# Fitting a helical minibinder to a Bacteroides DUF2693 protein

A binder for this site has to cover exposed greasy side chains while accommodating the charged and polar groups scattered among them. The target, a DUF2693 domain-containing protein from Bacteroides, presents both on a surface made of strands, helices and loops.

Target sequence: MTKEKRLIATNKTEEERDRLTEVWKKRIVSEKGYSETIAERIAEKVKSLADYMQYGHAIIAYYRQNGSFQLVTGTLISYSKDFHHSYDMKQVHSTFIFWCMEEKGWRTFQIENFLDWKPIV

Starting binder, 69 residues: MSRKEKEKIVEELQDETGKLAAEIIKLAKLMARGGSGTLRKIFKKLKKEFEKKYDKLEEILKEISEEEQ

Predicted complex (target, then binder):
């Protein structure tokens, strides 16, 4: 196998290792100072929230940019109806949008300000 | 405090927030039927307790992160 073929295969493998949540992990490390291990755990929680809210409701804990703590009920069920395209979490780079049941409107949080979530069953 | 002790505290805080979330969900359902000023005050109190637990969790996660770096 030539050097060029090995380099191409290596690049392909590195692209496959790039995960949907890598952007979120890097942002959490940069903005909160967590280790990559802790940031990866948090990014996986955000992914699970986005997956669940496409067909369910969740309690979400996060900080607003002004530092105020928020604990709200959110969903993405009506996303396609309201935005006229399907939800694609790969397009979420820093700003996570959701429908807030309490405020009856679309609200956002920055990925690094996410704390935790629980499903409403 | 050792890494194992910090991880145990993280687990305990996550369990406590899970129990708080269950109570908050019950209150949210009651408020949807016809909330009162009393229910809103209880909800705010539980939200404050939830915040305190997450503040502590963040402190411990930051300590763990510093030890890994």
């Amino acid at each position: 196998m030539t050097k060029e073929k090995r380099l191409i295969a290596t690049n392909k493998t590195e692209e496959e290792r790039d995960r949907l949540t890598e952007v979120w992990k890097k942002r959490i490390v940069s903005e909160k100072g967590y280790s990559e291990t802790i940031a990866e755990r948090i990014a996986e929680k955000v992914k699970s929230l986005a997956d669940y809210m496409q067909y369910g409701h969740a309690i979400i804990a996060y900080y607003r940019q002004n530092g105020s703590f928020q604990l709200v009920t959110g969903t993405l069920i009506s996303y396609s109806k309201d935005f006229h395209h399907s939800y694609d979490m790969k397009q979420v780079h820093s700003t996570f949008i959701f429908w807030c049941m309490e405020e009856k409107g679309w609200r956002t949080f920055q990925i690094e300000n996410f704390l935790d979530w629980k499903p409403i069953v | 405090m050792s890494r194992k002790e910090k991880e145990k505290i993280v687990e305990e805080l996550q369990d406590e927030t899970g129990k708080l979330a269950a109570e908050i969900i019950k209150l949210a359902k009651l408020m949807a039927r016809g909330g009162s000023g009393t229910l809103r005050k209880i909800f705010k109190k539980l939200k404050k307790e939830f915040e305190k637990k997450y503040d502590k969790l963040e402190e411990i996660l930051k300590e763990i992160s510093e030890e890994e770096q």

The binder's first helix lies against the target's I59, K118 and I120, while its second runs from the target's F69 and L71 toward Y34, S35 and I38. Each variant is compared with the parent, the best design so far. All structures and effects here come from a prediction model rather than measurement, and real binding may differ.

## L to H at position 61

The binder's L61, in helix 2, rests against the target's Y34 and I38. In summary, the mutation is a large predicted improvement, and this variant becomes the parent.

H61 touches the same residues. A flat, partly polar ring may suit a spot beside a tyrosine, though the contacts alone do not explain the gain.

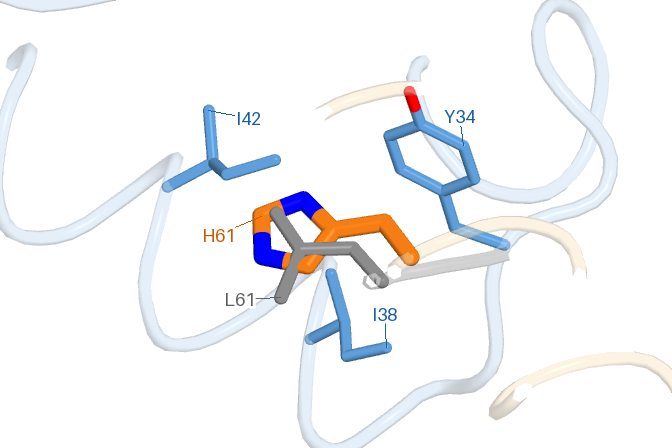
L to H at position 61 near Y34, I38 and I42, with the old side chain gray, the new one orange and target residues blue. In every panel, a dashed line is a polar contact in that particular model; the discussion ignores those that don't recur across predictions.

## E to K at position 7, Y to A at position 54

E7, in helix 1, grazes the target's R41. Y54, in helix 2, lies against the target's F69, L115 and D116, hydrogen bonding to the last. Should these mutations be adopted, the target is expected to be held far more weakly, so the parent stays.

K7 has no stable partner, and A54 only brushes F69 and L115. The binder's E58 also loses its hydrogen bond to the target's Y34. Lost bulk at 54 is a plausible cause, but the charge reversal could contribute.

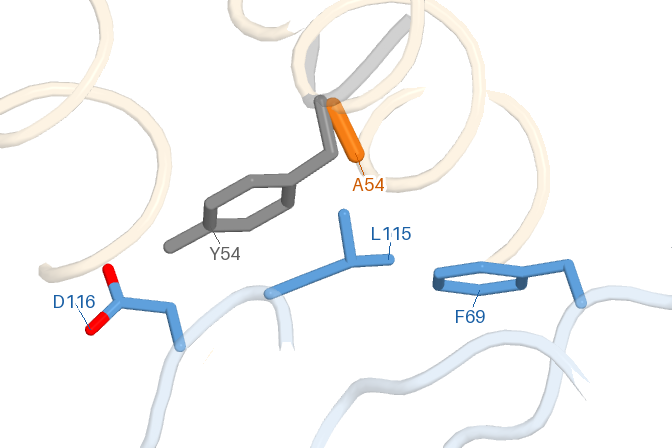
Y to A at position 54, with the target's F69, L115 and D116.

## K to R at position 47, Y to F at position 54

K47, in helix 2, leans on the target's F69 and L71, and Y54 hydrogen bonds to its D116. Introduced together, these mutations have little effect on predicted binding and are not kept.

R47 bonds to the backbone of F69. F54 loses the hydrogen bond but retains its packing and reaches the target's A61, suggesting that the hydroxyl is dispensable.

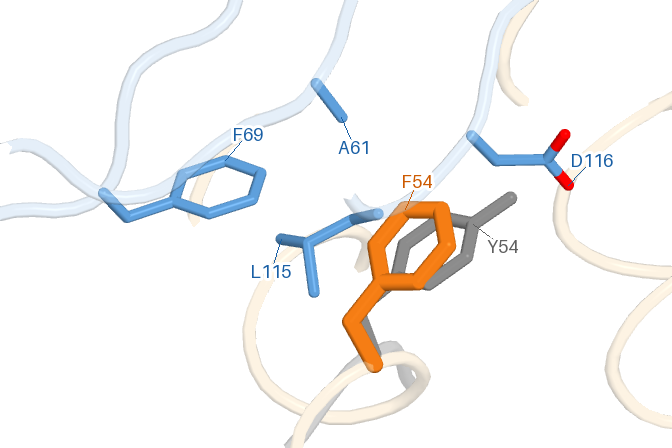
Y to F at position 54, with the target's A61, F69, L115 and D116.

## T to S at position 17, Y to A at position 54

T17, in helix 1, skims the target's D116, a residue that Y54 contacts along with F69 and L115. The flag on this pair is a predicted affinity loss, and the parent stands.

S17 lightly touches the target's D116 and K118, while A54 keeps only L115. Both alanine variants do worse, which points toward a need for bulk at 54, although neither isolates it.

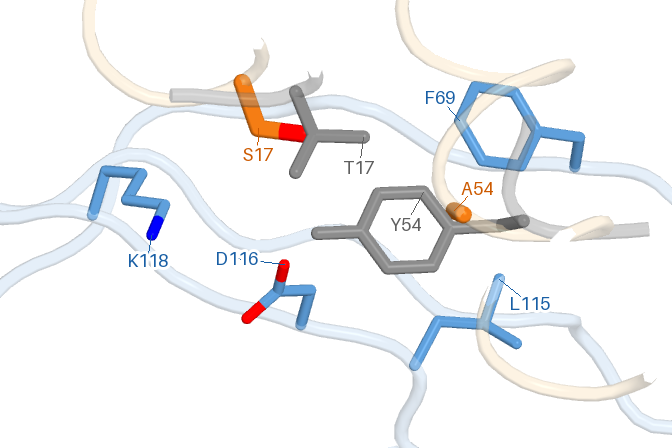
Y to A at position 54 and T to S at position 17, with the target's F69, L115, D116 and K118.

## Q to K at position 14, S to I at position 65

Q14, in helix 1, has slight contact with the target's K45. S65, in helix 2, nestles against the target's Y34 and S35 and hydrogen bonds to the S35 backbone. The predicted result is a large setback, and the variant is dropped.

The model cannot place the binder reliably. Isoleucine lacks serine's hydroxyl and may crowd the loop, while K14 might be repelled by K45.

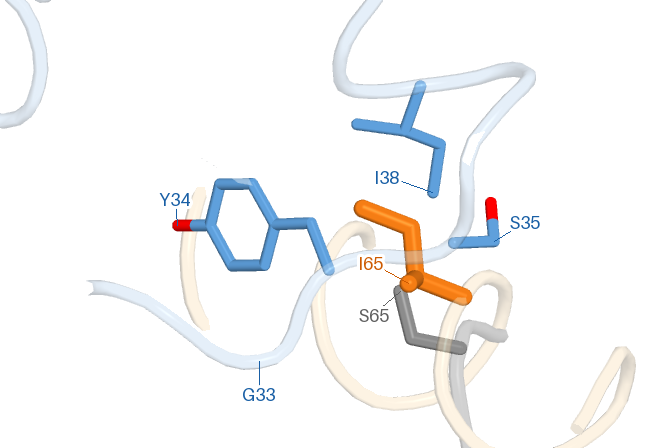
S to I at position 65, overlaid on the parent's pose, with the target's G33, Y34, S35 and I38.

## E to I at position 58

E58, in helix 2, forms a salt bridge with the target's K32, hydrogen bonds to Y34 and touches L115. With this mutation, the model expects a much weaker hold on the target, so E58 stays.

No trustworthy pose emerges. Isoleucine can make neither polar interaction, so the carboxylate probably anchors this stretch of helix.

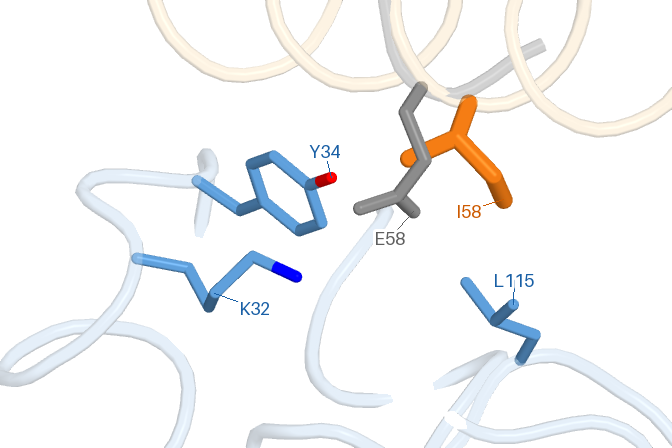
E to I at position 58, overlaid on the parent's pose, with the target's K32, Y34 and L115.

## F to W at position 50, Q to N at position 69

F50, in helix 2, sits on the target's F69 and L71, and the binder's terminal Q69 grazes the target's G33. In this binder, the pair severely impairs predicted binding and is set aside.

The binder's placement becomes uncertain. Tryptophan may be too large for the space, though the terminal mutation cannot be excluded.

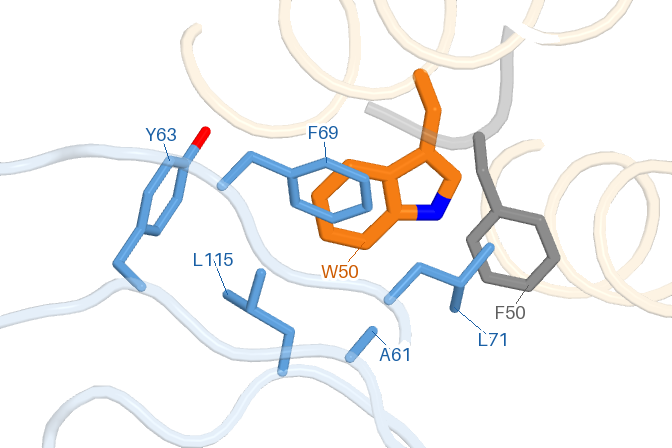
F to W at position 50, with the target's A61, Y63, F69, L71 and L115.

## I to M at position 25, S to F at position 65

I25, in helix 1, contacts the target's I59 and I120, while S65 bonds to the backbone of the target's S35. The prediction flags a large affinity loss, leaving the parent unchanged.

There is no dependable pose to inspect. Both variants with a bulky hydrophobe at 65 fare badly, hinting at limited room, but each carries another mutation.

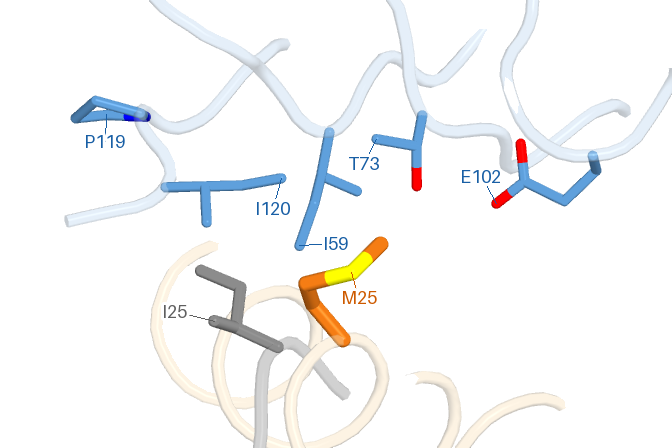
I to M at position 25, with the target's I59, T73, E102, P119 and I120.

## E to F at position 51

E51, in helix 2, lies against the target's F69. The computed verdict is a major setback, and the mutation is discarded.

The model finds no convincing arrangement. An aromatic neighbor evidently does not guarantee room for another ring, and this position may need a flexible chain with a polar tip.

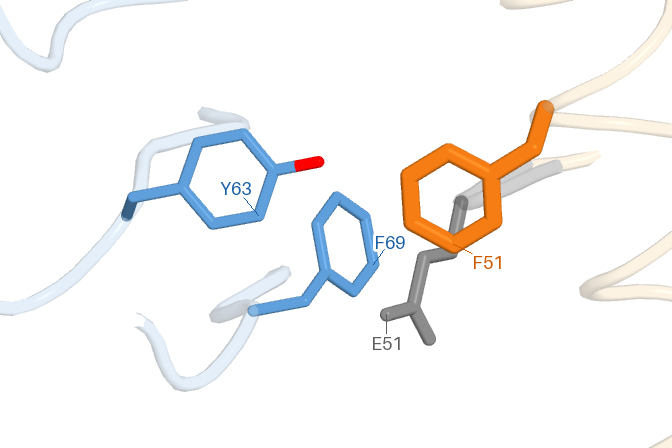
E to F at position 51, with the target's Y63 and F69.

## E to R at position 68, Q to L at position 69

E68, at the end of helix 2, touches and hydrogen bonds to the target's S35, and Q69 brushes the target's G33. Should both be adopted, the predicted grip weakens, so neither is kept.

Neither new side chain holds a lasting contact. Losing the bond to S35 may loosen this end of the binder.

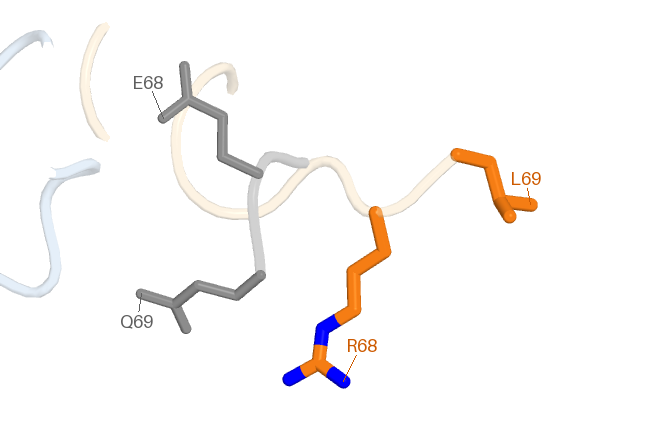
E to R at position 68 and Q to L at position 69, with the parent overlaid on the new pose and no target residue near enough to draw.

## E to K at position 51, Y to M at position 54

E51 and Y54 both touch the target's F69, and Y54 also meets L115 and D116. Introduced together, the mutations greatly improve predicted binding, making this the new parent.

K51 lies along the target's Y63 and F69 and hydrogen bonds to Y63. M54 gives up the bond to D116 but keeps the packing and adds the target's A61. Nearby, the binder's F50 trades the target's F69 for A61, while H61 reaches its I42 and S65 gains a further bond to S35. Flexible chains may fit this surface better, but the credit belongs to the pair.

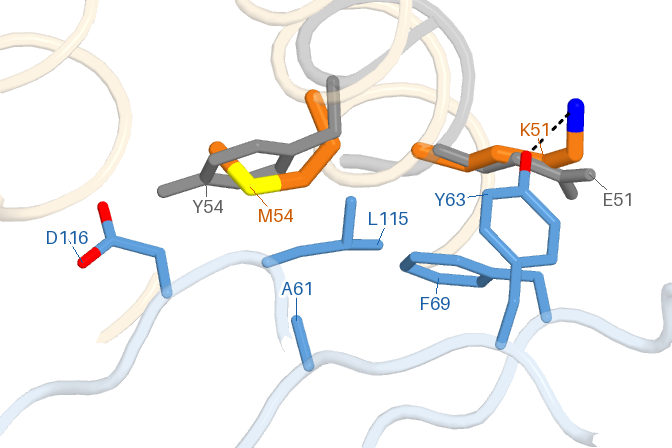
Y to M at position 54 and E to K at position 51, with the target's A61, Y63, F69, L115 and D116.

## G to D at position 18

G18, in helix 1, just reaches the target's K118. The flag here is essentially no change in predicted affinity, and the parent remains.

D18 forms a salt bridge with K118, while S65 loses its added bond to the target's S35. An exposed charge pair may gain little over interacting with water.

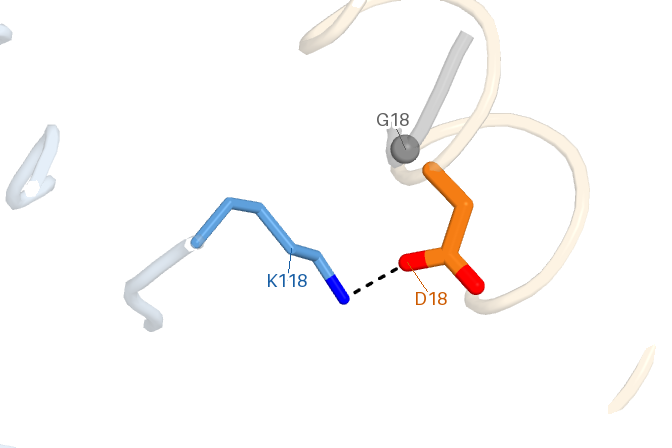
G to D at position 18, with the target's K118.

## K to A at position 47

K47 lies across the target's F69 and L71. In sum, the mutation is predicted to be neutral, and it is not carried forward.

A47 scarcely reaches either residue, and M54 loses the target's A61 and F69. Meanwhile, the binder's I24 picks up the target's L71, and its K29 bonds to the backbone of the target's V121. Such adjustments may make the lysine expendable.

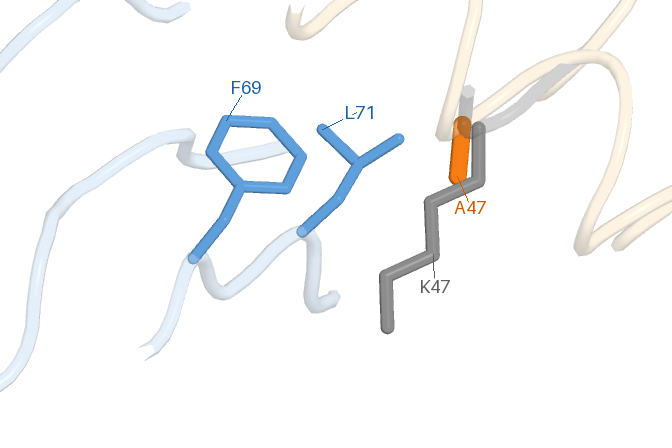
K to A at position 47, with the target's F69 and L71.

## G to D at position 18, I to E at position 25

G18 skims the target's K118, and I25 rests on its I59 and I120. With both mutations adopted, the target is expected to be held more tightly, and the variant becomes the parent.

D18 packs against K118 and forms the salt bridge, while E25 keeps only I120. Since D18 alone is neutral, the gain seems to need E25, by itself or in combination. The contacts do not reveal why.

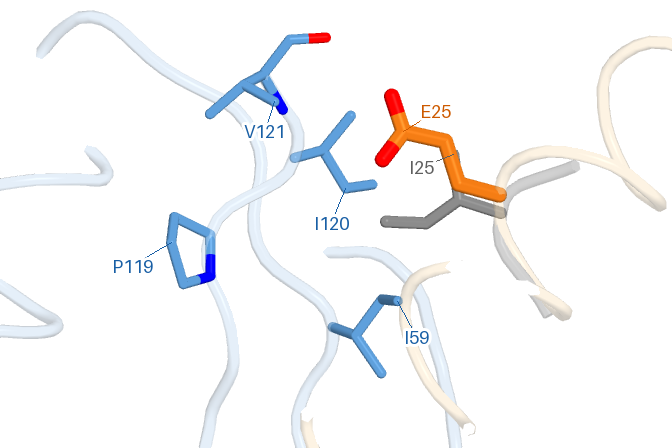
I to E at position 25, with the target's I59, P119, I120 and V121.

## F to D at position 50, E to S at position 68

F50 now covers the target's A61 and L71, and E68 hydrogen bonds to its S35 and T37. When introduced, these mutations sharply impair predicted binding, so the parent is retained.

The model cannot settle on a pose. Aspartate would put a charge against a greasy patch, and serine may be too short to replace E68.

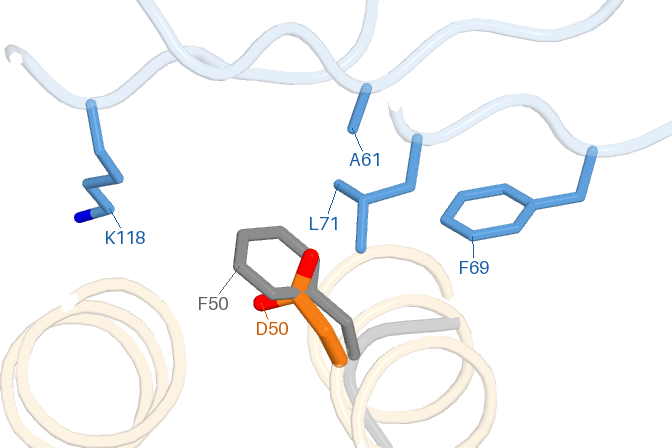
F to D at position 50, overlaid on the parent's pose, with the target's A61, F69, L71 and K118.

## E to V at position 25, K to P at position 62

E25 touches the target's I120, and K62, in helix 2, leans on the target's Y34. This variant is flagged for a steep predicted loss of affinity and goes no further.

Its position on the target is unresolved. Proline lacks the backbone NH that a helix needs, making it the likelier culprit, though V25 is not tested alone.

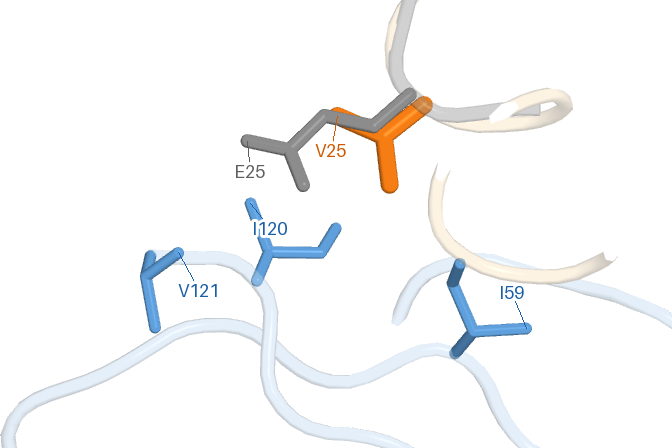
E to V at position 25, overlaid on the parent's pose, with the target's I59, I120 and V121.

## E to D at position 7, D to T at position 18

In this parent, E7 forms a salt bridge with the target's R41, and D18 does so with K118. The predicted outcome is a neutral change, and the parent stays.

The shorter D7 only grazes R41, and T18 hydrogen bonds to K118. Neither salt bridge appears essential.

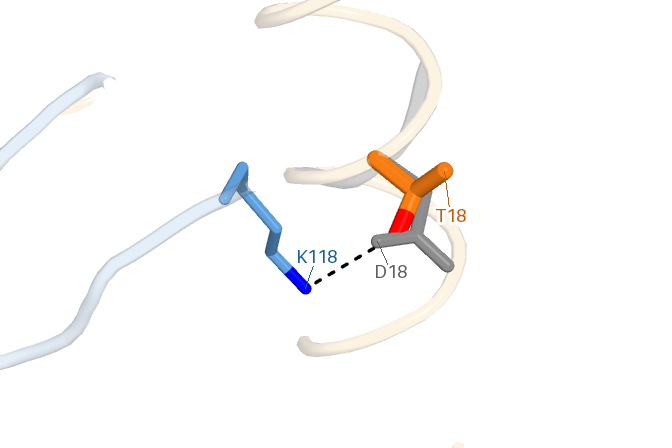
D to T at position 18, with the target's K118.

## R to V at position 3

R3, in helix 1, sits near the like charge of the target's R41. Should this mutation be adopted, the predicted hold is about as tight as before, so R3 is kept.

V3 makes no steady contact, and E68 loses touch with the target's T37. Any relief from repulsion seems small or offset.

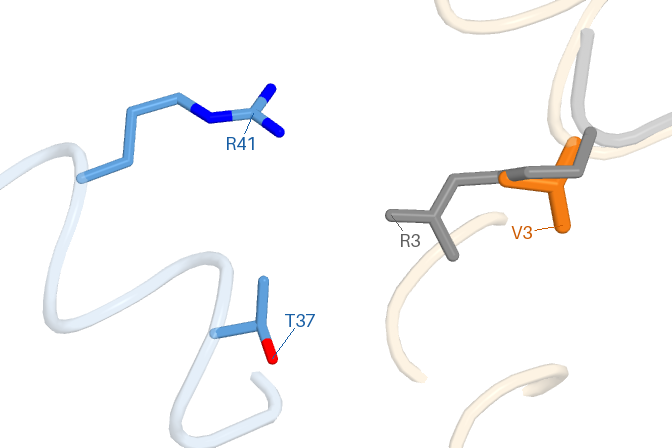
R to V at position 3, with the target's T37 and R41.

## What this target wants

The best design carries D18, E25, K51, M54 and H61. It is predicted to bind far better than the start, with a confidently modelled interface.

Final sequence: MSRKEKEKIVEELQDETDKLAAEIEKLAKLMARGGSGTLRKIFKKLKKEFKKKMDKLEEIHKEISEEEQ

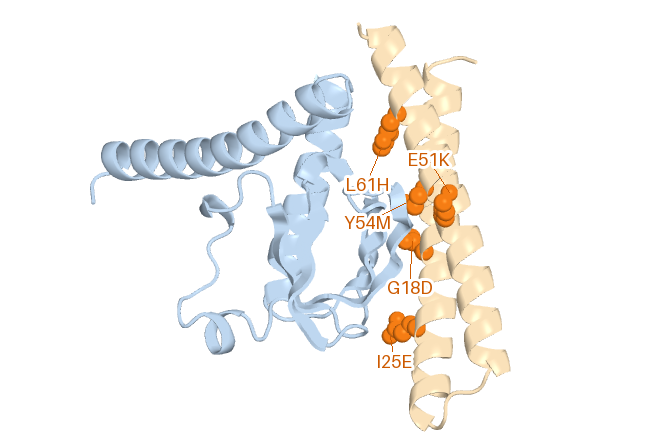
The final complex, with the target pale blue, the binder pale orange and the side chains that differ from the start as orange spheres.

The predictions favor an interface carried mainly by helix 2. Over the target's strands, they prefer phenylalanine at binder position 50 against A61 and L71, and the flexible pair K51 and M54 against Y63, F69 and L115. Further along, they favor glutamate at 58 for the target's K32 and Y34, and histidine at 61 against Y34, I38 and I42. Keeping the small S65 and the acidic E68 beside the target's S35 also looks prudent.

On helix 1, the model favors D18 and E25 together, facing the target's K118 and I120, although threonine at 18 appears acceptable. Binder positions 3 and 47 seem forgiving.

The clearest things to avoid, by these predictions, are phenylalanine at 51 and isoleucine at 58. Evidence from paired mutations also argues against tryptophan or aspartate at 50, alanine at 54, proline at 62 and bulky hydrophobes at 65.